An aspartate, flanked by a histidine and a glutamine on an exposed strand, lay at the heart of the site addressed by this nanobody. The target was the osmotically inducible protein OsmC from Bacteroidota. Every structure and binding effect described here was predicted by computation, and none was measured.

Target sequence: MTTANTVYTGELRTSSTHVKSGNELITDAPTDNHGKGETFSPTDLVATALGACMLTVMGIWARRESIDLKDTKVETTKVMASNPRRVAEVHIDFQFPESLQMSDEQWAKMKDVALSCPVAKSLHSDLKQVVNFNQ

Starting nanobody, numbered sequentially rather than by an antibody scheme: EVQLVESGGGLVQAGGSLRLSCAASGFTSNNGKMYWYRQAPGKQRVVVASIGGMGIKNYSNSVKGRFTISRDNAKNTVYLQMNSLKPEDTAVYYCARVDPSSSSGELHWGQGTQVTVSS

Here is the predicted structure of the unmutated complex.
């Protein structure tokens, strides 16, 4: 089954349709790579997917534990390298709601779940994942 | 055209304090994540602290509780208050930021400021 259909729409932009839902995702090249910089670049999606994946698996774990993670925030920073041009590092910085109360054992388990998410396990081993939970 | 300029380094006795400053200019945004790294003699450059655009702060375990990062967006300046300094804090301290005007999107580095903590 096809996951998504993607069309190059010109001017360094793509349009992807998620087949099951019909939802659309647009990419643009970043301005430092001659794009317009009006939305996510493909490498921004790589970086953002890591943070989103961590939040998703934490959310699944939290539901099982009857813990509410609503309003957890993540700042994502993409760091590129050259030769070849690639994502060298993705920095993920969490901010949990002030109302969140968890034991030390729950914190340790949740961090382990996040760091083991499918996107984290799928990225190239040379891509450095720098994760700060700010417990 | 982008610049990061560190200042405030020097020689201090163990237990003392220093405040480092990093003035940024030439960036298209004042709200990017700013880092402090340090490089001890013969060692790799490592992150010490960071502060993001949403105000999220991070510290390495070796400095947590002793160092405080802050920023003044009006001056486009980031500070590192270093208290209870130890000889193992001796290093060149660098501020860093992703340069959105760079064709590669790599970290841009300042020149560094030397911190020496005597026992």
């Amino acid at each position: 089954m096809t996951t998504a259909n993607t069309v190059y729409t010109g001017e360094l932009r793509t349009s992807s349709t998620h087949v099951k839902s019909g939802n659309e995702l647009i990419t643009d090249a970043p301005t430092d790579n001659h794009g317009k910089g009006e939305t996510f670049s493909p490498t921004d999606l790589v970086a953002t997917a890591l943070g989103a994946c961590m939040l998703t698996v934490m959310g699944i774990w939290a539901r099982r534990e009857s813990i509410d993670l609503k309003d957890t925030k993540v700042e994502t920073t993409k760091v590129m390298a050259s030769n070849p041009r690639r994502v060298a590092e993705v920095h993920i910085d969490f901010q949990f709601p002030e109302s969140l109360q968890m034991s030390d054992e729950q914190w340790a388990k949740m961090k382990d779940v996040a760091l083991s998410c499918p996107v984290a396990k799928s990225l190239h081993s040379d891509l450095k994942q720098v994760v700060n939970f700010n417990q | 055209e982008v610049q990061l300029v560190e200042s405030g380094g020097g020689l201090v006795q163990a237990g003392g304090s220093l405040r480092l400053s990093c003035a940024a200019s030439g960036f298209t945004s004042n709200n990017g994540k700013m880092y402090w790294y340090r490089q001890a003699p013969g060692k790799q450059r490592v992150v010490v602290a960071s502060i993001g655009g949403m105000g999220i702060k991070n510290y390495s375990n070796s400095v947590k509780g002793r160092f405080t990062i802050s920023r003044d967006n009006a001056k486009n300046t980031v500070y590192l208050q270093m208290n209870s300094l130890k000889p193992e804090d001796t290093a060149v301290y660098y501020c860093a930021r992703v340069d959105p005007s760079s064709s590669s999107g790599e970290l841009h580095w300042g020149q560094g400021t030397q911190v020496t903590v005597s026992s």

At the start, Lys33 in the binder's CDR1 formed a salt bridge with that aspartate, Asp93, while Tyr35 packed against target His91 and hydrogen-bonded to it. CDR2 covered the strands around target Glu75 and Asp93, and CDR3 ran along target Val79 to Arg85. Each candidate was made from the best design so far, called the template.

The change p.Ile56Asn lowered predicted affinity. In CDR2, Ile56 had rested against target Glu75, Asp93 and Gln95, and without it no reliable pose emerged. Even polar side chains offer carbon surfaces, which isoleucine probably covered better than asparagine could.

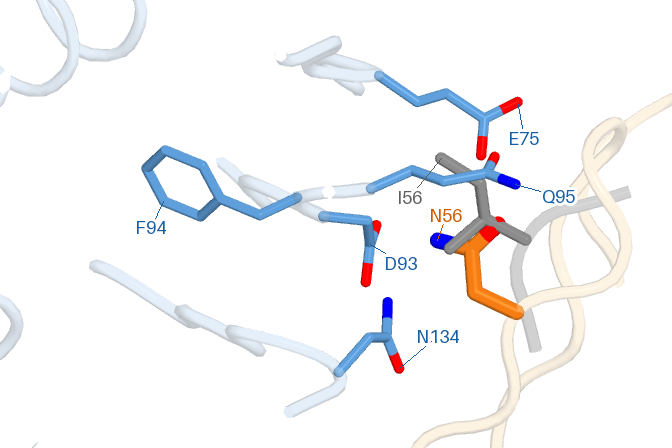
The p.Ile56Asn change, with the old side chain gray, the new one orange, and target residues including Glu75, Asp93 and Gln95 blue. These views use one predicted model apiece and draw its polar contacts as dashes; the discussion ignores those that don't recur across predictions.

Combining p.Tyr35Leu + p.Ile56Gln was computed to be unfavorable. This candidate gave up the ring and hydroxyl facing target His91, made position 56 polar again, and could not be placed with confidence. Either change could have been responsible.

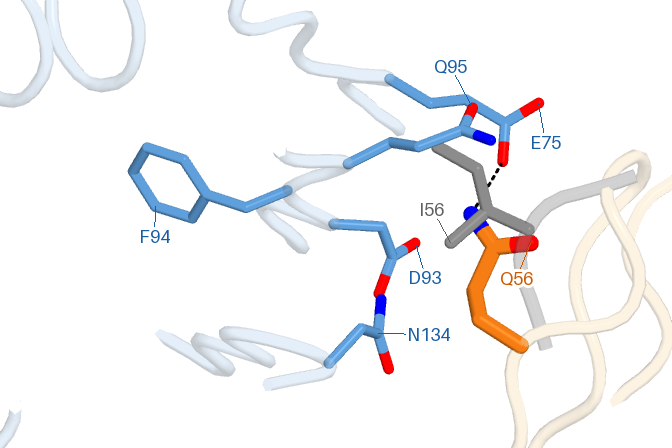
The p.Ile56Gln change near target Glu75, Asp93 and Gln95.

With p.Gly52Arg + p.Gly53Phe, predicted affinity decreased sharply. In CDR2, Gly52 had grazed target Glu75, and the backbone of Gly53 had hydrogen-bonded to it. Large side chains may have crowded this close approach or disfavored a turn that needed glycine, though the new pose was too uncertain to tell.

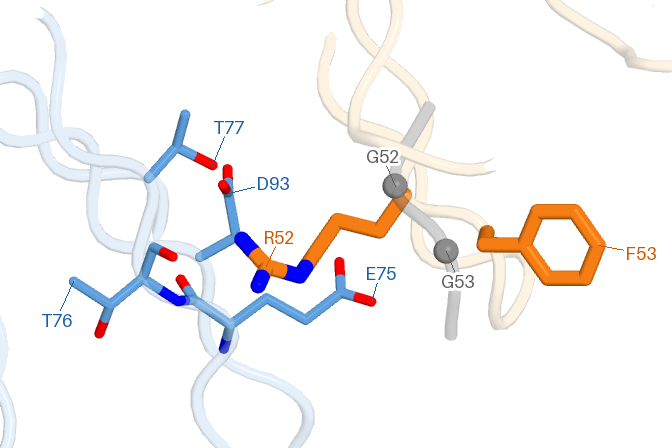
The p.Gly52Arg + p.Gly53Phe candidate laid onto the earlier pose, near target Glu75, Thr77 and Asp93.

For p.Met54Trp + p.Leu107Arg, predicted affinity was higher, and this candidate became the template. Trp54 in CDR2 kept methionine's packing against target Lys73 and Glu75 and its backbone hydrogen bond to Glu75, presumably covering those long side chains with a broader surface. In CDR3, Arg107 traded leucine's contact with target Val79 for a salt bridge to target Glu89. This comparison could not divide the credit.

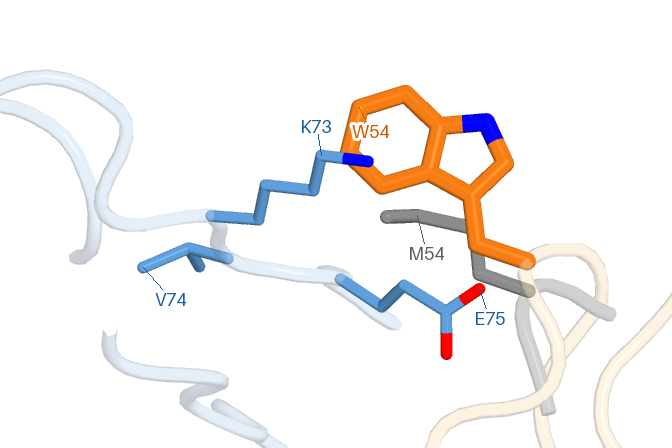
The p.Met54Trp change beside target Lys73, Val74 and Glu75.

The pair p.Ser103Ala + p.Arg107Leu left predicted affinity about the same, so the template stayed. In CDR3, Ala103 kept a backbone hydrogen bond to target Arg85 but lost serine's other contacts with target Pro30, Asp32 and Arg85. Leu107 gave up the salt bridge and returned to target Val79, while several other contacts shifted. The tolerated reversal hinted that Trp54 had mattered more than Arg107.

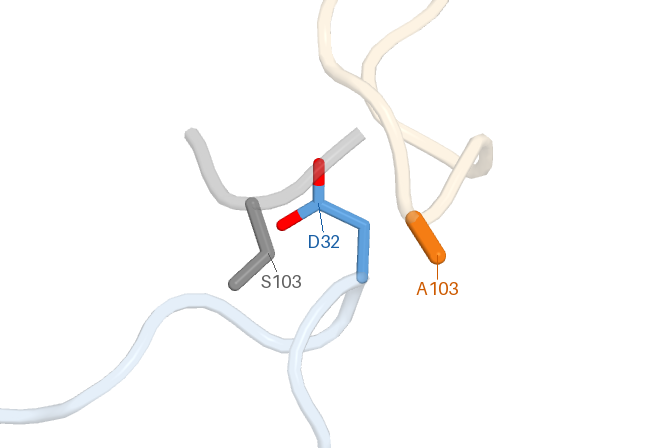
The p.Ser103Ala change near target Asp32, with the old binder laid onto the new pose.

Predicted affinity increased greatly with p.Asn58Ser, which was carried forward. Like asparagine, this CDR2 serine hydrogen-bonded to target Asp93 and Asn134 and lay against target Asn132. The contacts alone therefore did not explain the gain. Perhaps the shorter side chain reached the same partners with less strain.

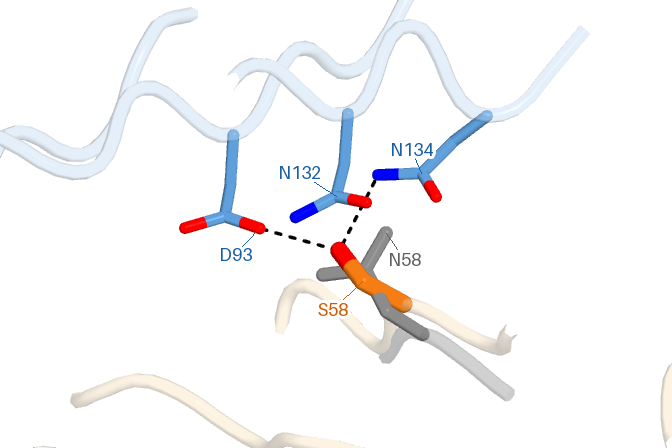
The p.Asn58Ser change among target Asp93, Asn132 and Asn134.

The change p.Glu106Phe was computed to be neutral and was not kept. The CDR3 glutamate had touched target Ala81 and hydrogen-bonded to the backbone of target Ser82, whereas phenylalanine leaned on target Met80 and Ala81. Added packing may have offset the lost polar contact.

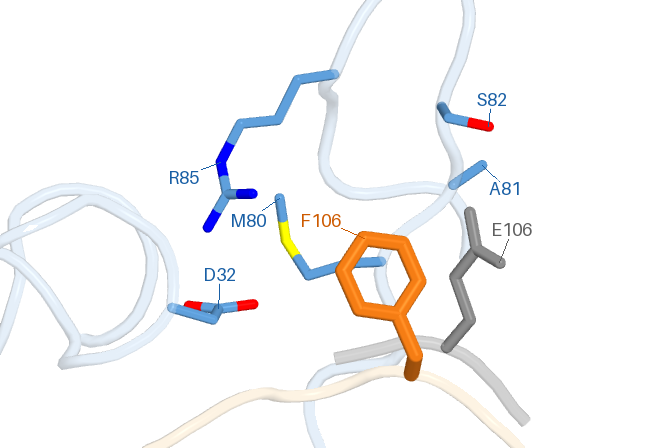
The p.Glu106Phe change near target Met80, Ala81 and Ser82.

The candidate p.Tyr35Leu + p.Ser58Gln was expected to be a weaker binder than the template. Leu35 lost tyrosine's hold on target His91 and found no stable partner. Gln58 still lay against the target, but its hydrogen bonds moved from Asp93 and Asn134 to the target backbone at Phe94 and Asn132. Either change could have caused the decline, which a new hydrogen bond from binder Lys33 to His91 did not prevent.

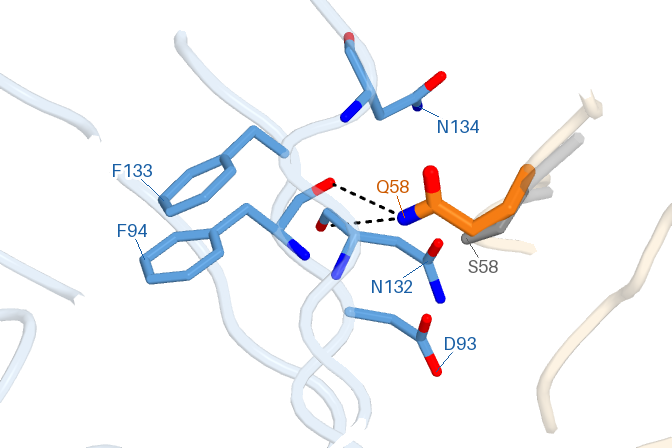
The p.Ser58Gln change near target Asp93, Phe94, Asn132 and Asn134.

With p.Tyr59Phe, predicted affinity held steady, and the template was retained. Either ring at this CDR2 position only brushed target Asn134, suggesting that the hydroxyl contributed little.

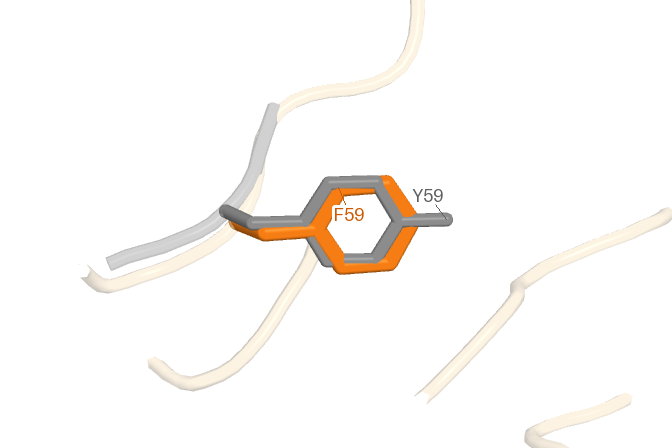
The p.Tyr59Phe change, with no target residue close enough to draw.

On its own, p.Ser103Ala made no appreciable difference to predicted affinity and was set aside. Alanine touched target Asp32 and preserved the hydrogen bond to target Arg85, which used the backbone and needed no hydroxyl. This made it less likely that alanine had masked a cost of removing Arg107 earlier.

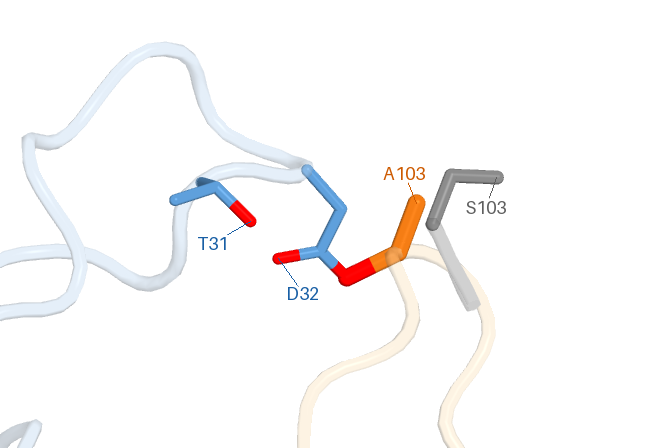
The p.Ser103Ala change beside target Thr31 and Asp32.

The change p.Met34Ser was computed to be favorable and entered the template. Neither side chain at this CDR1 position made lasting contact with the target, but the backbone of binder Gly55 gained a hydrogen bond to target Glu75. Position 34 usually points into a nanobody's core, so a smaller residue may have let the loops settle differently.

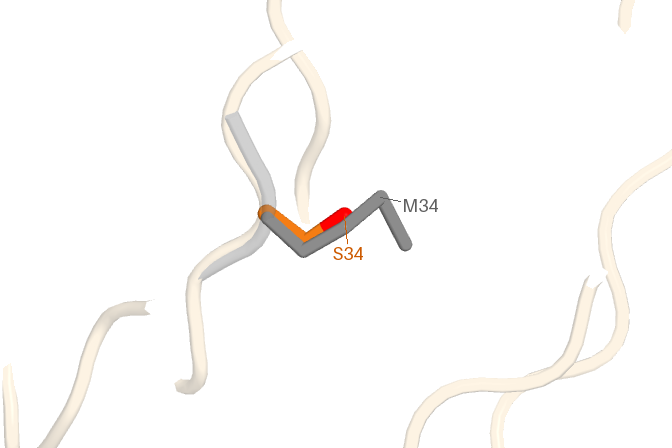
The p.Met34Ser change, with no target residue near enough to show.

Predicted affinity was much lower for p.Ile56Asn + p.Ser104Glu. Ile56 had covered target Glu75, Asp93, Phe94 and Gln95, whereas asparagine scarcely reached Glu75, and binder Trp54 and Gly55 lost their backbone hydrogen bonds to that glutamate. In CDR3, Glu104 formed a salt bridge with target Arg85 but approached the like charge of target Asp32. Asn56 had already been unfavorable alone, making it the likelier cause.

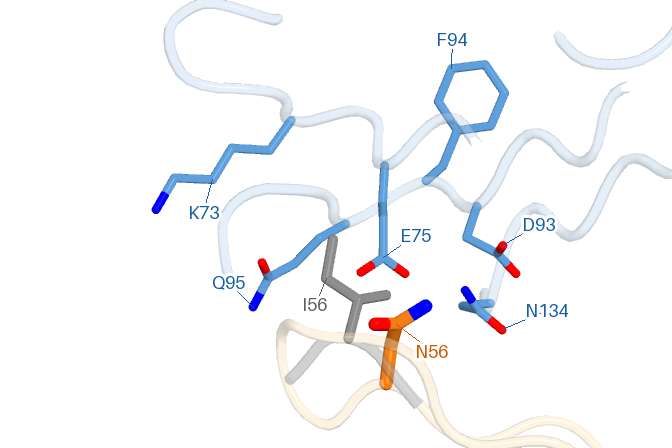
The p.Ile56Asn change near target Glu75, Asp93, Phe94 and Gln95.

Introducing p.Tyr35Arg + p.Ser50Gly decreased predicted affinity steeply. The template's Tyr35 had engaged target His91, while its CDR2 Ser50 had only skimmed target Asp93. The candidate yielded no dependable pose. Flexible, charged arginine may have been a poor substitute for the ring, although glycine could also have loosened the base of CDR2.

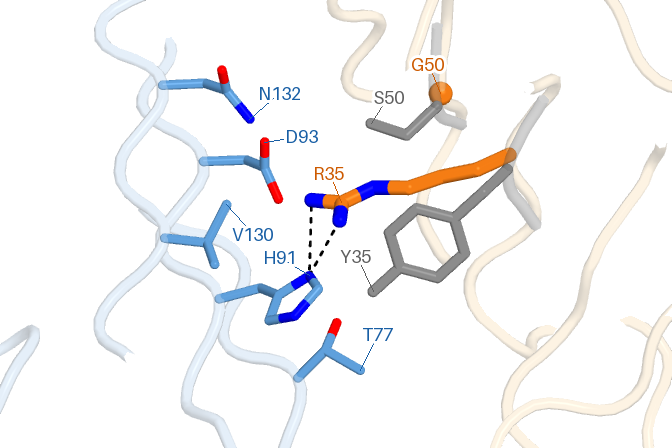
The p.Tyr35Arg + p.Ser50Gly changes near target Thr77, His91 and Asp93.

For p.Ser104Asp, predicted affinity was essentially unchanged, and serine stayed. Aspartate retained the backbone hydrogen bond to target Arg85 and added packing and a backbone hydrogen bond with target Asp32. Repulsion between the neighboring carboxylates may have canceled any benefit.

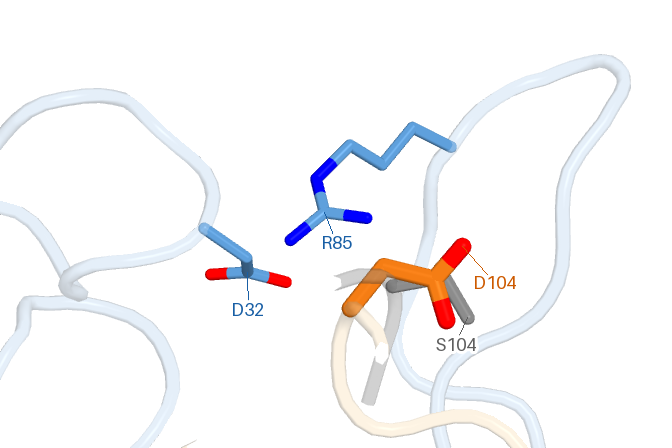
The p.Ser104Asp change beside target Asp32 and Arg85.

The candidate p.Ser104Gln + p.Glu106Ile was expected to bind about as well as the template and did not replace it. Gln104 exchanged the backbone bond to target Arg85 for packing and hydrogen bonding with target Asp32. Ile106 lost glutamate's contact with target Ala81. This stretch of CDR3 appeared to accept several arrangements.

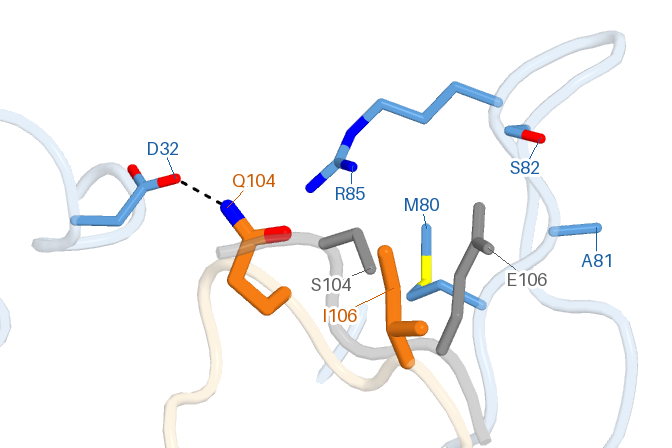
The p.Ser104Gln + p.Glu106Ile changes near target Asp32, Ala81 and Arg85.

The best design overall carried p.Met34Ser + p.Met54Trp + p.Asn58Ser + p.Leu107Arg. Its interface was modelled with confidence, and its predicted affinity was far higher than that of the starting nanobody.

Final sequence: EVQLVESGGGLVQAGGSLRLSCAASGFTSNNGKSYWYRQAPGKQRVVVASIGGWGIKSYSNSVKGRFTISRDNAKNTVYLQMNSLKPEDTAVYYCARVDPSSSSGERHWGQGTQVTVSS

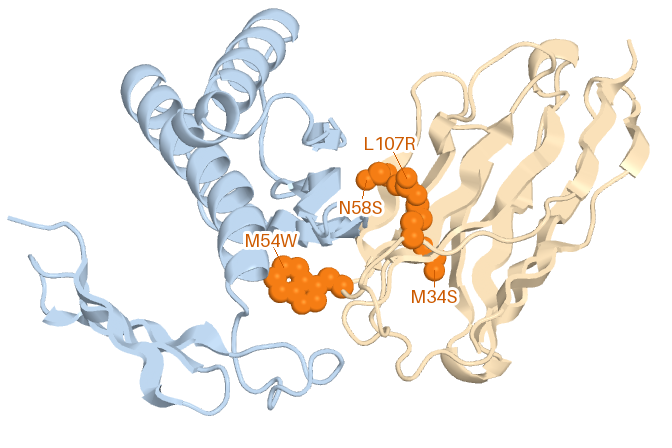
The whole final complex, with the target pale blue, the binder pale orange, and side chains that differ from the start as orange spheres.

Against this target, the predictions favored a close fit of CDR1 and CDR2 to the exposed strands. That meant a small hydrogen-bonding serine at binder position 58, facing target Asp93 and Asn134, a hydrophobic side chain at 56, and probably a broad aromatic at 54, over target Lys73 and Glu75. Serine at 34 seemed to help indirectly. The favored designs all kept Tyr35 against target His91, along with two features never tested by a change: Lys33 paired with target Asp93, and Gly105 bonded backbone to backbone with target Met80.

CDR3 was more permissive, accepting alternatives at 103, 104 and 106, and apparently either leucine or arginine at 107. The predictions argued against polar amides at 56 and, on the evidence of paired changes only, against bulk at 52 and 53, glutamine at 58, and the loss of Tyr35.